Nanobody Mutations Against Rubrerythrin: Worked Problems

The target is bacterial rubrerythrin, an iron protein linked to defence against oxidative stress; the chain shown may be only one domain of it. Every structure and binding effect here is computed, not measured, and may be mistaken.

Target sequence: MNIMADEHKGMTKALSTALKMEKDGMTFYKEAGKKTKNPLGKKMFLSFVEDEKRHYDMISALAKGMNIDKELKQAGSAERIRTIFEEAGKEMDTRLGSDLGDTEALRFAVSMEDKGYHFYQDSAVQAKDAGEKALFEKLAREESRHHEILENALNYLEKSGEWFLWEEGGPIEGG

The binder is a nanobody, a single antibody domain with three variable loops on a framework. Residues are numbered straight along each chain.

Starting design: EVQLVESGGGLVQAGGSLRLSCVASGITDSDYYMAWYRQPPGNERDWVATIGSYSIRYADSVKGRFTVSRDNAKNTLYLQMNSLEPEDTATYYCWDLGSGIWGQGTLVTVSS

Computed backbone of the complex, before any changes:
Amino acid sequence: MNIMADEHKGMTKALSTALKMEKDGMTFYKEAGKKTKNPLGKKMFLSFVEDEKRHYDMISALAKGMNIDKELKQAGSAERIRTIFEEAGKEMDTRLGSDLGDTEALRFAVSMEDKGYHFYQDSAVQAKDAGEKALFEKLAREESRHHEILENALNYLEKSGEWFLWEEGGPIEGG
Amino acid sequence: EVQLVESGGGLVQAGGSLRLSCVASGITDSDYYMAWYRQPPGNERDWVATIGSYSIRYADSVKGRFTVSRDNAKNTLYLQMNSLEPEDTATYYCWDLGSGIWGQGTLVTVSS
């Protein structure tokens, strides 16, 4: 067996899955931002769209520099890529197409970010390229930050019926 | 935005030395991670060396011969290459993790 070919396939599969996850996340947060009436919730969701876009660009940039971007496009265009988020994406689309409340959108988002965190953490452990490893480690930290913000917003909304906060230390800080 | 410009490449004889520079602008993250990669003619881009806030690492093929360093005041990443071999012939690229940006590359040719 060619070890170099196996490592190349592993990197292509991991990065292809990551691109699909980031694109699915962008779609979810964009739709959640459109449907959310509360200005703070809308701002939060739309800021996450920008984060997901930046993540997509970071993954794409590494792939382009490694000259595997063409293989990623081919893998991504075939619906044979099965991610841990494929079922979550279908459920998310269904729920957004109904009268989905803010609490349910947040619960779904928390679950999605948790699964994303574990995928990126596992991918970093398996990565052979130092840049790929560092990329996945950073993406895992970004998912953890999103998870914390969403979980705090969910807990506050469930307990008070009001939308906010991102930080537990007081009113909205930093912006 | 972030821009990376490599320089210092050229033709050098085996056994010689060369110092590459990568001038970075727009990087404000104190928890930085930057790397040198190289792409030999007709081959894939390979990792060479990494410098981050907490670590410096080298590919096995360059350990003891290459040294990466950073001048924070100038936002410049360096790669000192000693005891060069023909197999070191490649285009050398600077990469910034936080922005995902690659430099344009600088060509190093090592003749026998």
């Amino acid at each position: 067996m060619n070890i170099m070919a196996d490592e190349h396939k592993g990197m292509t599969k991991a990065l292809s899955t990551a691109l699909k996850m980031e694109k699915d996340g962008m779609t979810f947060y964009k739709e959640a931002g459109k449907k959310t009436k509360n200005p703070l919730g809308k701002k939060m969701f739309l800021s996450f769209v920008e984060d997901e876009k930046r993540h997509y660009d970071m993954i794409s940039a590494l792939a382009k520099g490694m000259n595997i971007d063409k293989e990623l496009k081919q893998a991504g265009s075939a619906e044979r890529i099965r991610t841990i988020f494929e079922e979550a994406g279908k459920e998310m689309d269904t729920r957004l197409g109904s009268d989905l409340g803010d609490t349910e959108a947040l619960r779904f988002a928390v679950s999605m970010e948790d699964k994303g965190y574990h995928f990126y953490q596992d991918s970093a452990v398996q990565a052979k390229d130092a840049g790929e490893k560092a990329l996945f480690e950073k993406l895992a930290r970004e998912e953890s930050r999103h998870h914390e913000i969403l979980e705090n917003a969910l807990n506050y909304l469930e307990k008070s019926g009001e939308w906010f906060l991102w930080e537990e230390g007081g009113p909205i800080e930093g912006g | 935005e972030v821009q990376l410009v490599e320089s210092g490449g050229g033709l050098v004889q085996a056994g010689g030395s060369l110092r590459l520079s990568c001038v970075a602008s727009g990087i404000t993250d104190s928890d930085y991670y930057m790397a040198w990669y190289r792409q030999p003619p007709g081959n894939e881009r390979d990792w060479v060396a990494t410098i981050g806030s907490y670590s410096i690492r080298y590919a096995d093929s360059v350990k003891g011969r290459f040294t990466v360093s950073r001048d924070n005041a100038k936002n410049t990443l360096y790669l000192q290459m000693n005891s060069l071999e023909p197999e070191d012939t490649a285009t050398y690229y600077c990469w910034d993790l936080g922005s995902g940006i690659w430099g344009q590359g600088t060509l190093v040719t090592v003749s026998s």

In the starting model, the binder lies across target helices, using framework as well as loops. From the framework, Tyr37 rests on the target's Met66 and Asp129 and hydrogen-bonds to Asp129 and to the backbone of Gly131. Arg45 and Trp102 hydrogen-bond to the backbones of target Gly65 and Ala61, while Trp47 covers Ala130. In the first loop, Tyr33 lies against target Ala134 and hydrogen-bonds to the backbone of Ala130. In the third loop, Trp95 meets target Leu62 and Gly131, and Leu97 meets Ala134, Leu135 and Lys138. This design is the first incumbent; each candidate is judged against the incumbent of its moment.

1. Problem: Estimate whether tyrosine 33 to valine, threonine 50 to tyrosine and leucine 97 to isoleucine together improve, impair, or maintain binding.
Solution: Likely impair, by a wide margin, so the incumbent stays. Tyr33 and Leu97 both hold the target's Ala134 in the incumbent, and Thr50, in the second loop, only grazes Ala130. The candidate gets no trustworthy placement, so its new contacts can't be read, and three mutations at once leave the blame unassigned.

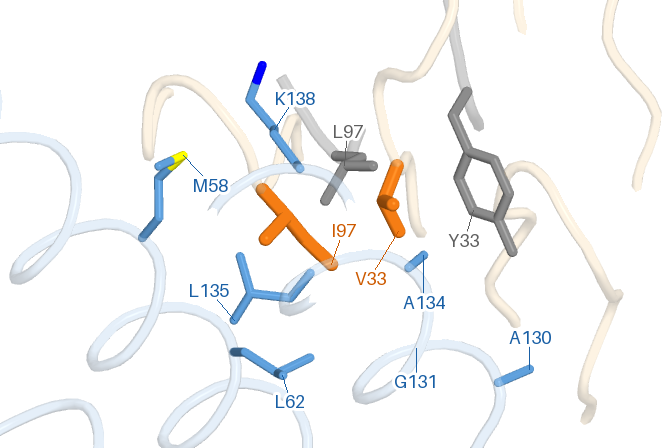
Leucine 97 to isoleucine and tyrosine 33 to valine, with the old side chains gray, the new ones orange and target residues including Ala130, Ala134 and Lys138 blue. The close-ups each come from a single predicted structure, whose polar contacts are dashed; a bond that most other predictions lack is treated as absent in the text.

2. Problem: If tyrosine 33 to alanine went into the binder, would the complex with the target be more or less stable?
Solution: Less stable, by prediction, and greatly so; the mutation is dropped. Tyr33 touches target Ala134 and hydrogen-bonds to the backbone of Ala130. Alanine is small and its side chain can't hydrogen-bond, which probably explains the loss. The model finds no dependable pose.

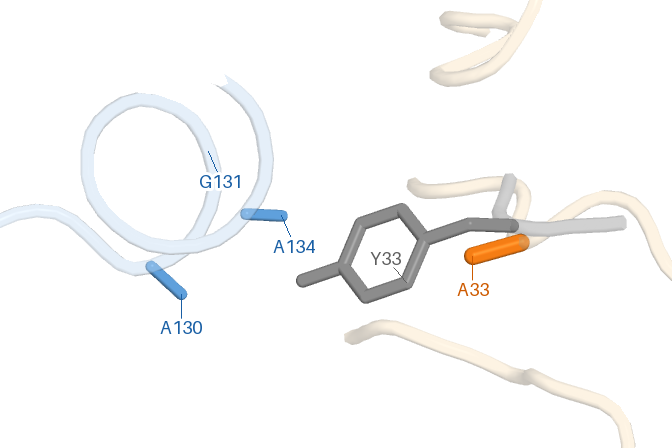
Tyrosine 33 to alanine, laid onto the earlier design's pose, with target Ala130, Gly131 and Ala134.

3. Problem: Give a verdict on tyrosine 33 to glutamate, glycine 98 to methionine and serine 99 to tyrosine: tighter, looser, or same binding?
Solution: Looser, the prediction says, and by a lot; the incumbent holds. Tyr33's contacts with target Ala130 and Ala134 are at stake again. In the third loop, Gly98 only brushes target Met58 and Lys138, and Ser99 only Met58. The prediction doesn't settle on a pose, and nothing here separates the three mutations.

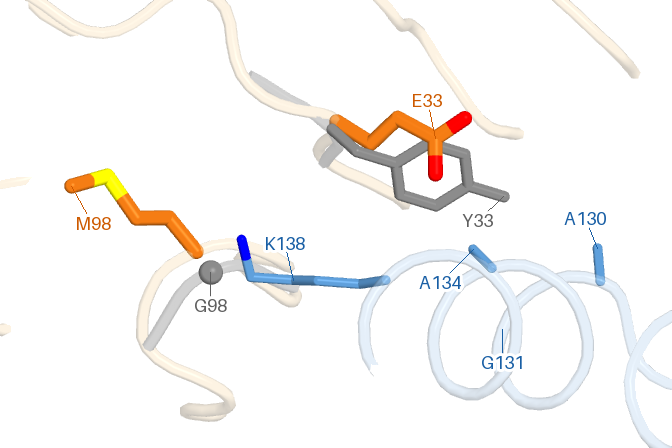
Tyrosine 33 to glutamate and glycine 98 to methionine, laid onto the earlier design's pose, with target Ala130, Gly131, Ala134 and Lys138.

4. Problem: Estimate whether methionine 34 to glutamine improves, impairs, or maintains binding.
Solution: Likely impairs, severely, and the incumbent stays. Met34, in the first loop, has no steady contact with the target, so the interface doesn't explain the result. Perhaps a polar side chain in place of a greasy one unsettles the binder itself.

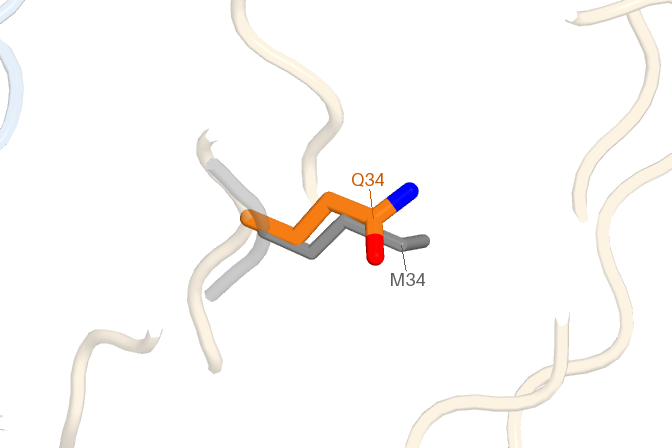
Methionine 34 to glutamine, with no target residue close enough to be drawn.

5. Problem: If threonine 50 to aspartate, tryptophan 95 to threonine and glycine 98 to methionine went into the binder, would the complex with the target be more or less stable?
Solution: Much less stable, as modelled, so none is kept. Trp95 is the main contact involved, lying against target Leu62 and Gly131; Thr50 and Gly98 touch only lightly. Losing that large aromatic surface may matter, but the mutations came together and the model offers no firm pose.

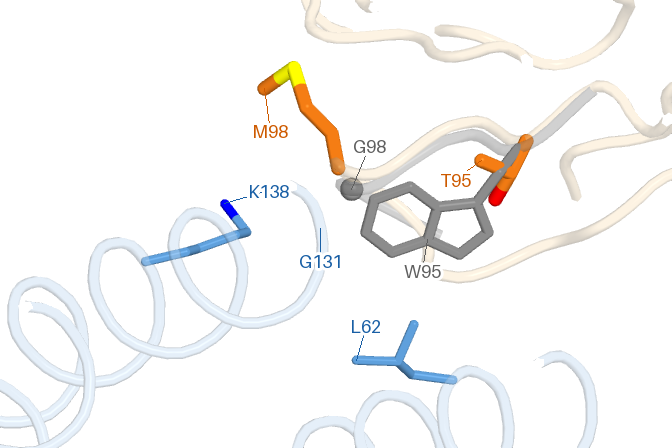
Glycine 98 to methionine and tryptophan 95 to threonine, laid onto the earlier design's pose, with target Leu62, Gly131 and Lys138.

6. Problem: Give a verdict on tyrosine 33 to valine alone: tighter, looser, or same binding?
Solution: Much looser, by prediction; the incumbent is unchanged. This mutation, part of candidate 1, is now isolated and is predicted to be damaging by itself. Valine is greasy but smaller than tyrosine and can't hydrogen-bond through its side chain, so the link to the backbone of target Ala130 probably goes. No reliable pose emerges to confirm it.

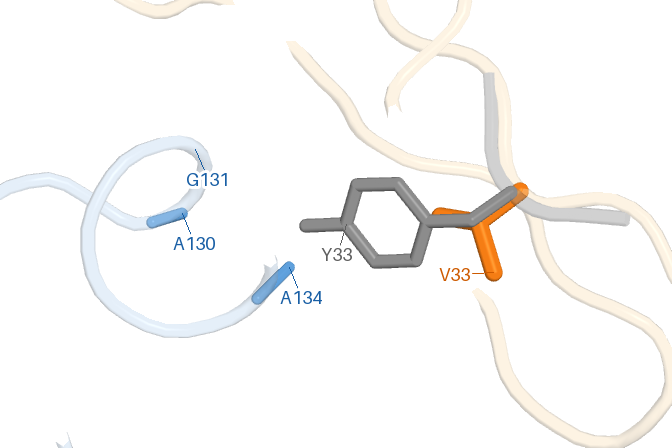
Tyrosine 33 to valine, laid onto the earlier design's pose, with target Ala130, Gly131 and Ala134.

7. Problem: Estimate whether leucine 97 to phenylalanine improves, impairs, or maintains binding.
Solution: Likely impairs, by a large step, and the leucine stays. Leu97 sits against target Ala134, Leu135 and Lys138. Phenylalanine is greasy too, so lost greasiness isn't the explanation; its bulkier ring may simply not fit. The predicted placement is too uncertain to show where the ring goes.

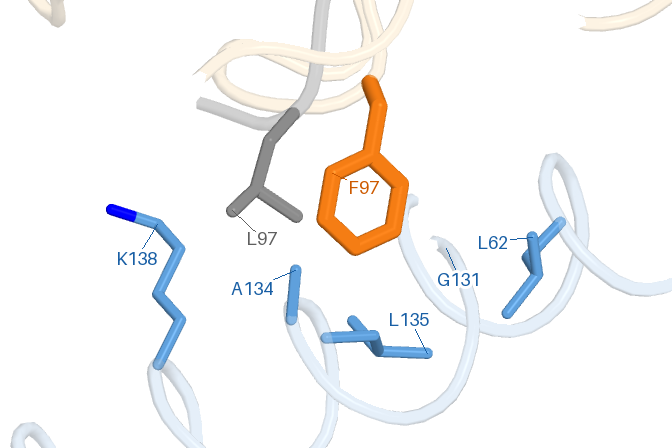
Leucine 97 to phenylalanine, with target Leu62, Gly131, Ala134, Leu135 and Lys138.

8. Problem: If glycine 100 to tryptophan went into the binder, would the complex with the target be more or less stable?
Solution: Far less stable, the model suggests, and the incumbent stands. Gly100, in the third loop, merely skims target Ala61. Replacing the smallest residue with the largest probably crowds a close-fitting spot, though without a settled pose this remains a guess.

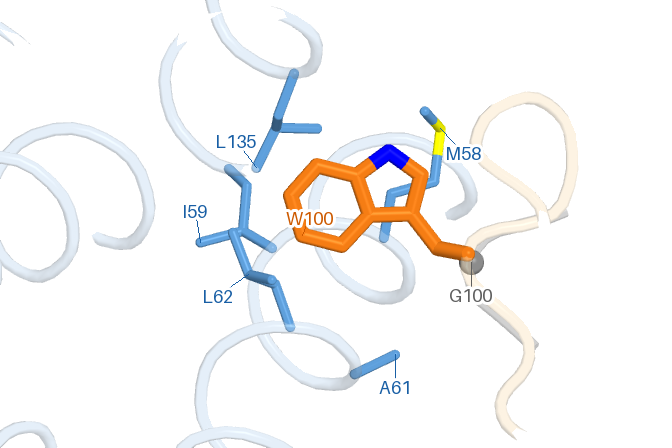
Glycine 100 to tryptophan, laid onto the earlier design's pose, with target Met58, Ile59, Ala61, Leu62 and Leu135.

9. Problem: Give a verdict on aspartate 29 to phenylalanine, leucine 97 to asparagine and glycine 100 to aspartate: tighter, looser, or same binding?
Solution: Looser by a wide margin, as predicted, so all three are dropped. Leu97 again has the most to lose, with its contacts on target Ala134, Leu135 and Lys138. Asp29, in the first loop, lightly meets Lys138, and Gly100 lightly meets Ala61. Polar asparagine suits the greasy part of that patch poorly, but its share of the loss can't be isolated.

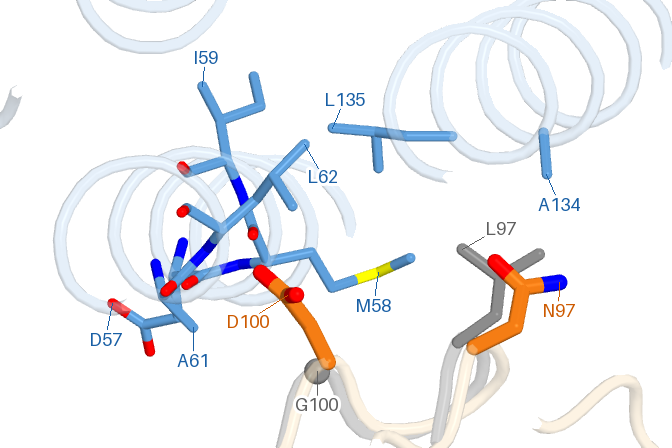
Leucine 97 to asparagine and glycine 100 to aspartate, laid onto the earlier design's pose, with target residues including Met58, Ala61, Ala134 and Leu135.

10. Problem: Estimate whether aspartate 29 to proline, serine 99 to threonine and glycine 100 to valine together improve, impair, or maintain binding.
Solution: Likely impair, strongly, leaving the incumbent in place. All three original residues make only slight contact: Asp29 with target Lys138, Ser99 with Met58, Gly100 with Ala61. Lost contacts therefore explain little, and the candidate has no convincing pose to examine.

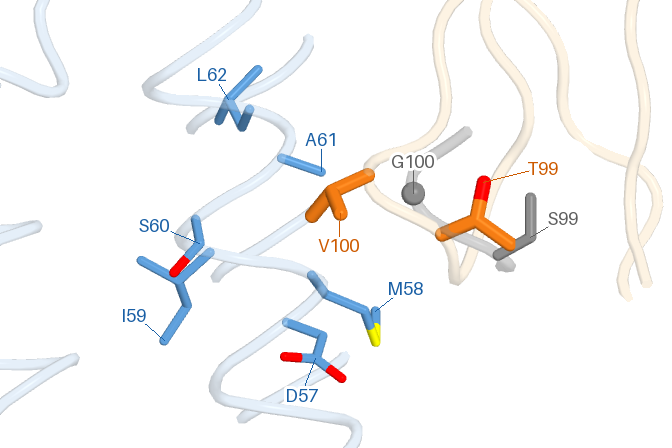
Glycine 100 to valine and serine 99 to threonine, laid onto the earlier design's pose, with target residues including Met58, Ala61 and Leu62.

11. Problem: If threonine 50 to isoleucine, glycine 52 to asparagine and glycine 98 to glutamine went into the binder, would the complex with the target be more or less stable?
Solution: Far more stable, by prediction, and this candidate becomes the incumbent. Ile50 now rests against target Ala130, a greasy match that threonine only grazed, and Gln98 hydrogen-bonds to Lys138. Asn52, in the second loop, has no steady contact. The pose also shifts: Trp47 gains target Asp129 and Leu97 gains Met58, while Asp46 comes near Asp129, a like charge. Which mutation matters most is unknown.

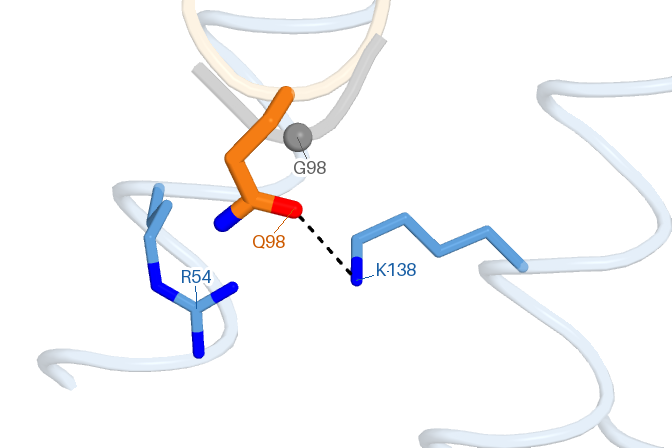
Glycine 98 to glutamine, with target Arg54 and Lys138.

12. Problem: Give a verdict on tyrosine 33 to proline, isoleucine 50 to asparagine and leucine 97 to phenylalanine: tighter, looser, or same binding?
Solution: Much looser, according to the prediction, so the new incumbent stays. In it, Tyr33 touches target Ala134 and hydrogen-bonds to Glu137, Ile50 covers Ala130, and Leu97 spans Met58, Ala134, Leu135 and Lys138. All three contact points change at once and no sound pose results, so the loss can't be divided among them.

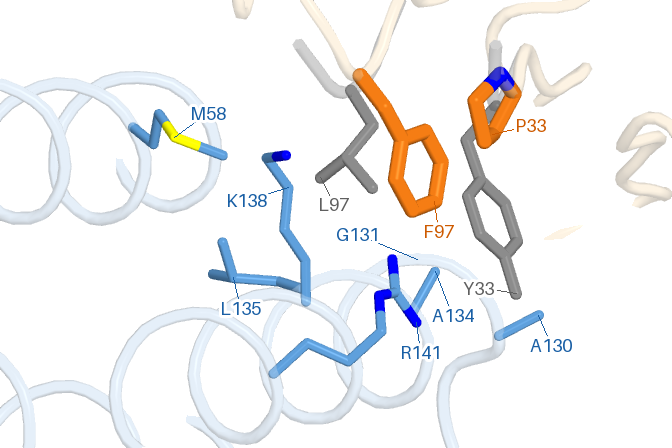
Leucine 97 to phenylalanine and tyrosine 33 to proline, laid onto the earlier design's pose, with target residues including Met58, Ala134 and Lys138.

13. Problem: Estimate whether tyrosine 33 to glutamine, arginine 57 to threonine and glutamine 98 to phenylalanine together improve, impair, or maintain binding.
Solution: Likely impair, plainly though not drastically, and the incumbent remains. Gln33 only skims target Ala134 and Arg141, giving up the hydrogen bond to Glu137. Phe98 still lies on Lys138 but can't hydrogen-bond to it as Gln98 did. Thr57, in the second loop, leaves the like-charged Lys133, and Asp46 loses Met4. The cause can't be pinned to one mutation.

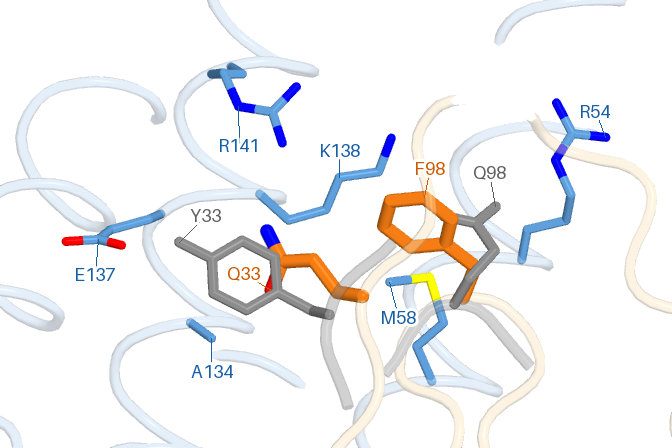
Glutamine 98 to phenylalanine and tyrosine 33 to glutamine, with target residues including Ala134, Glu137, Lys138 and Arg141.

14. Problem: If arginine 57 to methionine went into the binder, would the complex with the target be more or less stable?
Solution: About equally stable, as computed, so the incumbent keeps its arginine. Arg57's only noted neighbour is target Lys133, which is also positive. Methionine removes that like-charge pairing but makes no steady contact of its own, which may be why little changes.

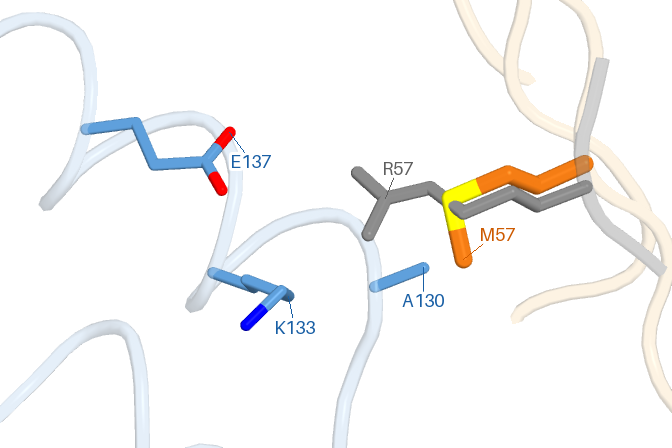
Arginine 57 to methionine, with target Ala130, Lys133 and Glu137.

15. Problem: Give a verdict on isoleucine 50 to threonine, serine 53 to arginine and arginine 57 to lysine: tighter, looser, or same binding?
Solution: Looser, by prediction, and the incumbent holds. Thr50 loses the greasy contact with target Ala130, and Arg53 finds no steady partner. Lys57 does gain a salt bridge with Asp129, yet the candidate still ranks lower. The binder also takes a different pose, so no single swap explains the result.

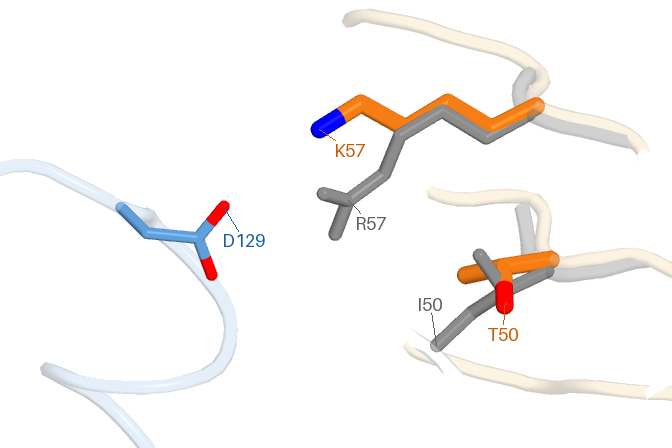
Arginine 57 to lysine and isoleucine 50 to threonine, with the old binder laid onto the new pose and target Asp129 drawn.

16. Problem: Estimate whether leucine 97 to phenylalanine, now in the newer incumbent, improves, impairs, or maintains binding.
Solution: Likely impairs, again heavily, so leucine stays. Here Leu97 touches target Met58 as well as Ala134, Leu135 and Lys138. The same mutation failed in the starting design, and the bulk of the ring remains a plausible reason. Once more, the model gives no steady pose.

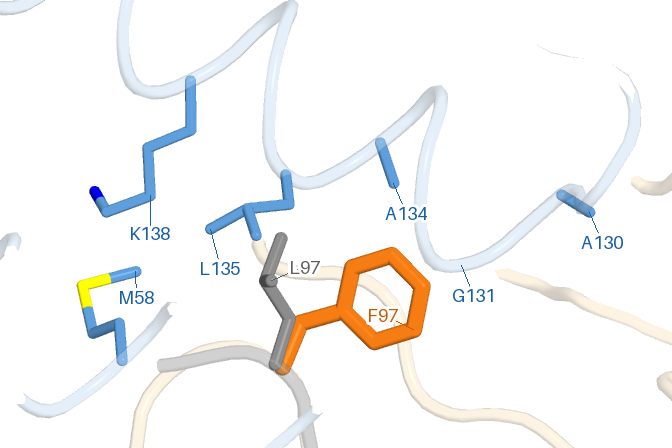
Leucine 97 to phenylalanine, laid onto the earlier design's pose, with target residues including Met58, Ala134, Leu135 and Lys138.

17. Problem: If tyrosine 33 to glutamine alone went into the binder, would the complex with the target be more or less stable?
Solution: More stable, by prediction, and it becomes the incumbent. The contacts don't explain why: Gln33 only skims target Ala134, the hydrogen bond to Glu137 goes, Asp46 loses Met4 and Leu97 loses Met58. Glutamine does stay polar, unlike alanine or valine, but that is only a possible clue.

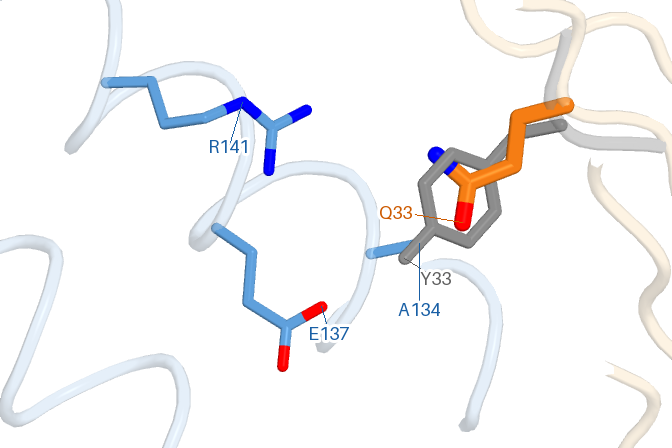
Tyrosine 33 to glutamine, with target Ala134, Glu137 and Arg141.

The last incumbent is the best design overall, predicted to be far better than the start, with moderate confidence in its interface. It carries glutamine 33, isoleucine 50, asparagine 52 and glutamine 98.

Final design: EVQLVESGGGLVQAGGSLRLSCVASGITDSDYQMAWYRQPPGNERDWVAIINSYSIRYADSVKGRFTVSRDNAKNTLYLQMNSLEPEDTATYYCWDLQSGIWGQGTLVTVSS

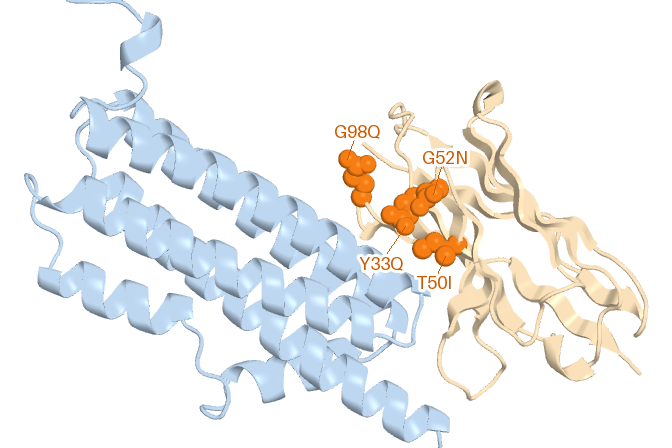
The whole final complex, with the target pale blue, the binder pale orange and the side chains that differ from the start shown as orange spheres.

What does this target want from a binder? The predictions favor a greasy, closely fitted third loop. Leucine at 97 suits target Ala134, Leu135 and Lys138; phenylalanine fails alone in two different incumbents, and isoleucine and asparagine fail in company. Tryptophan 95 covers Leu62 and Gly131, though it was changed only alongside other residues. Glycine is favored at 100, where tryptophan alone is predicted to be very costly, and methionine at 34, despite its lack of target contact.

At 50, isoleucine against Ala130 looks favorable, but it was never tested alone. The same caution applies to glutamine at 98, near Lys138. Position 33 depends on its surroundings: alanine and valine each fail in the starting design, while glutamine alone helps in the later one and was never tried in the first. Position 57 tolerates methionine, so its charge seems to matter little there, although the final model pairs Arg57 with target Glu137.

Framework residues Tyr37, Arg45, Trp47 and Trp102 carry much of the modelled interface. None was mutated, so keeping them is sensible but untested. The main things to avoid are bulk at 97 or 100 and small, greasy replacements for tyrosine 33 in the starting design.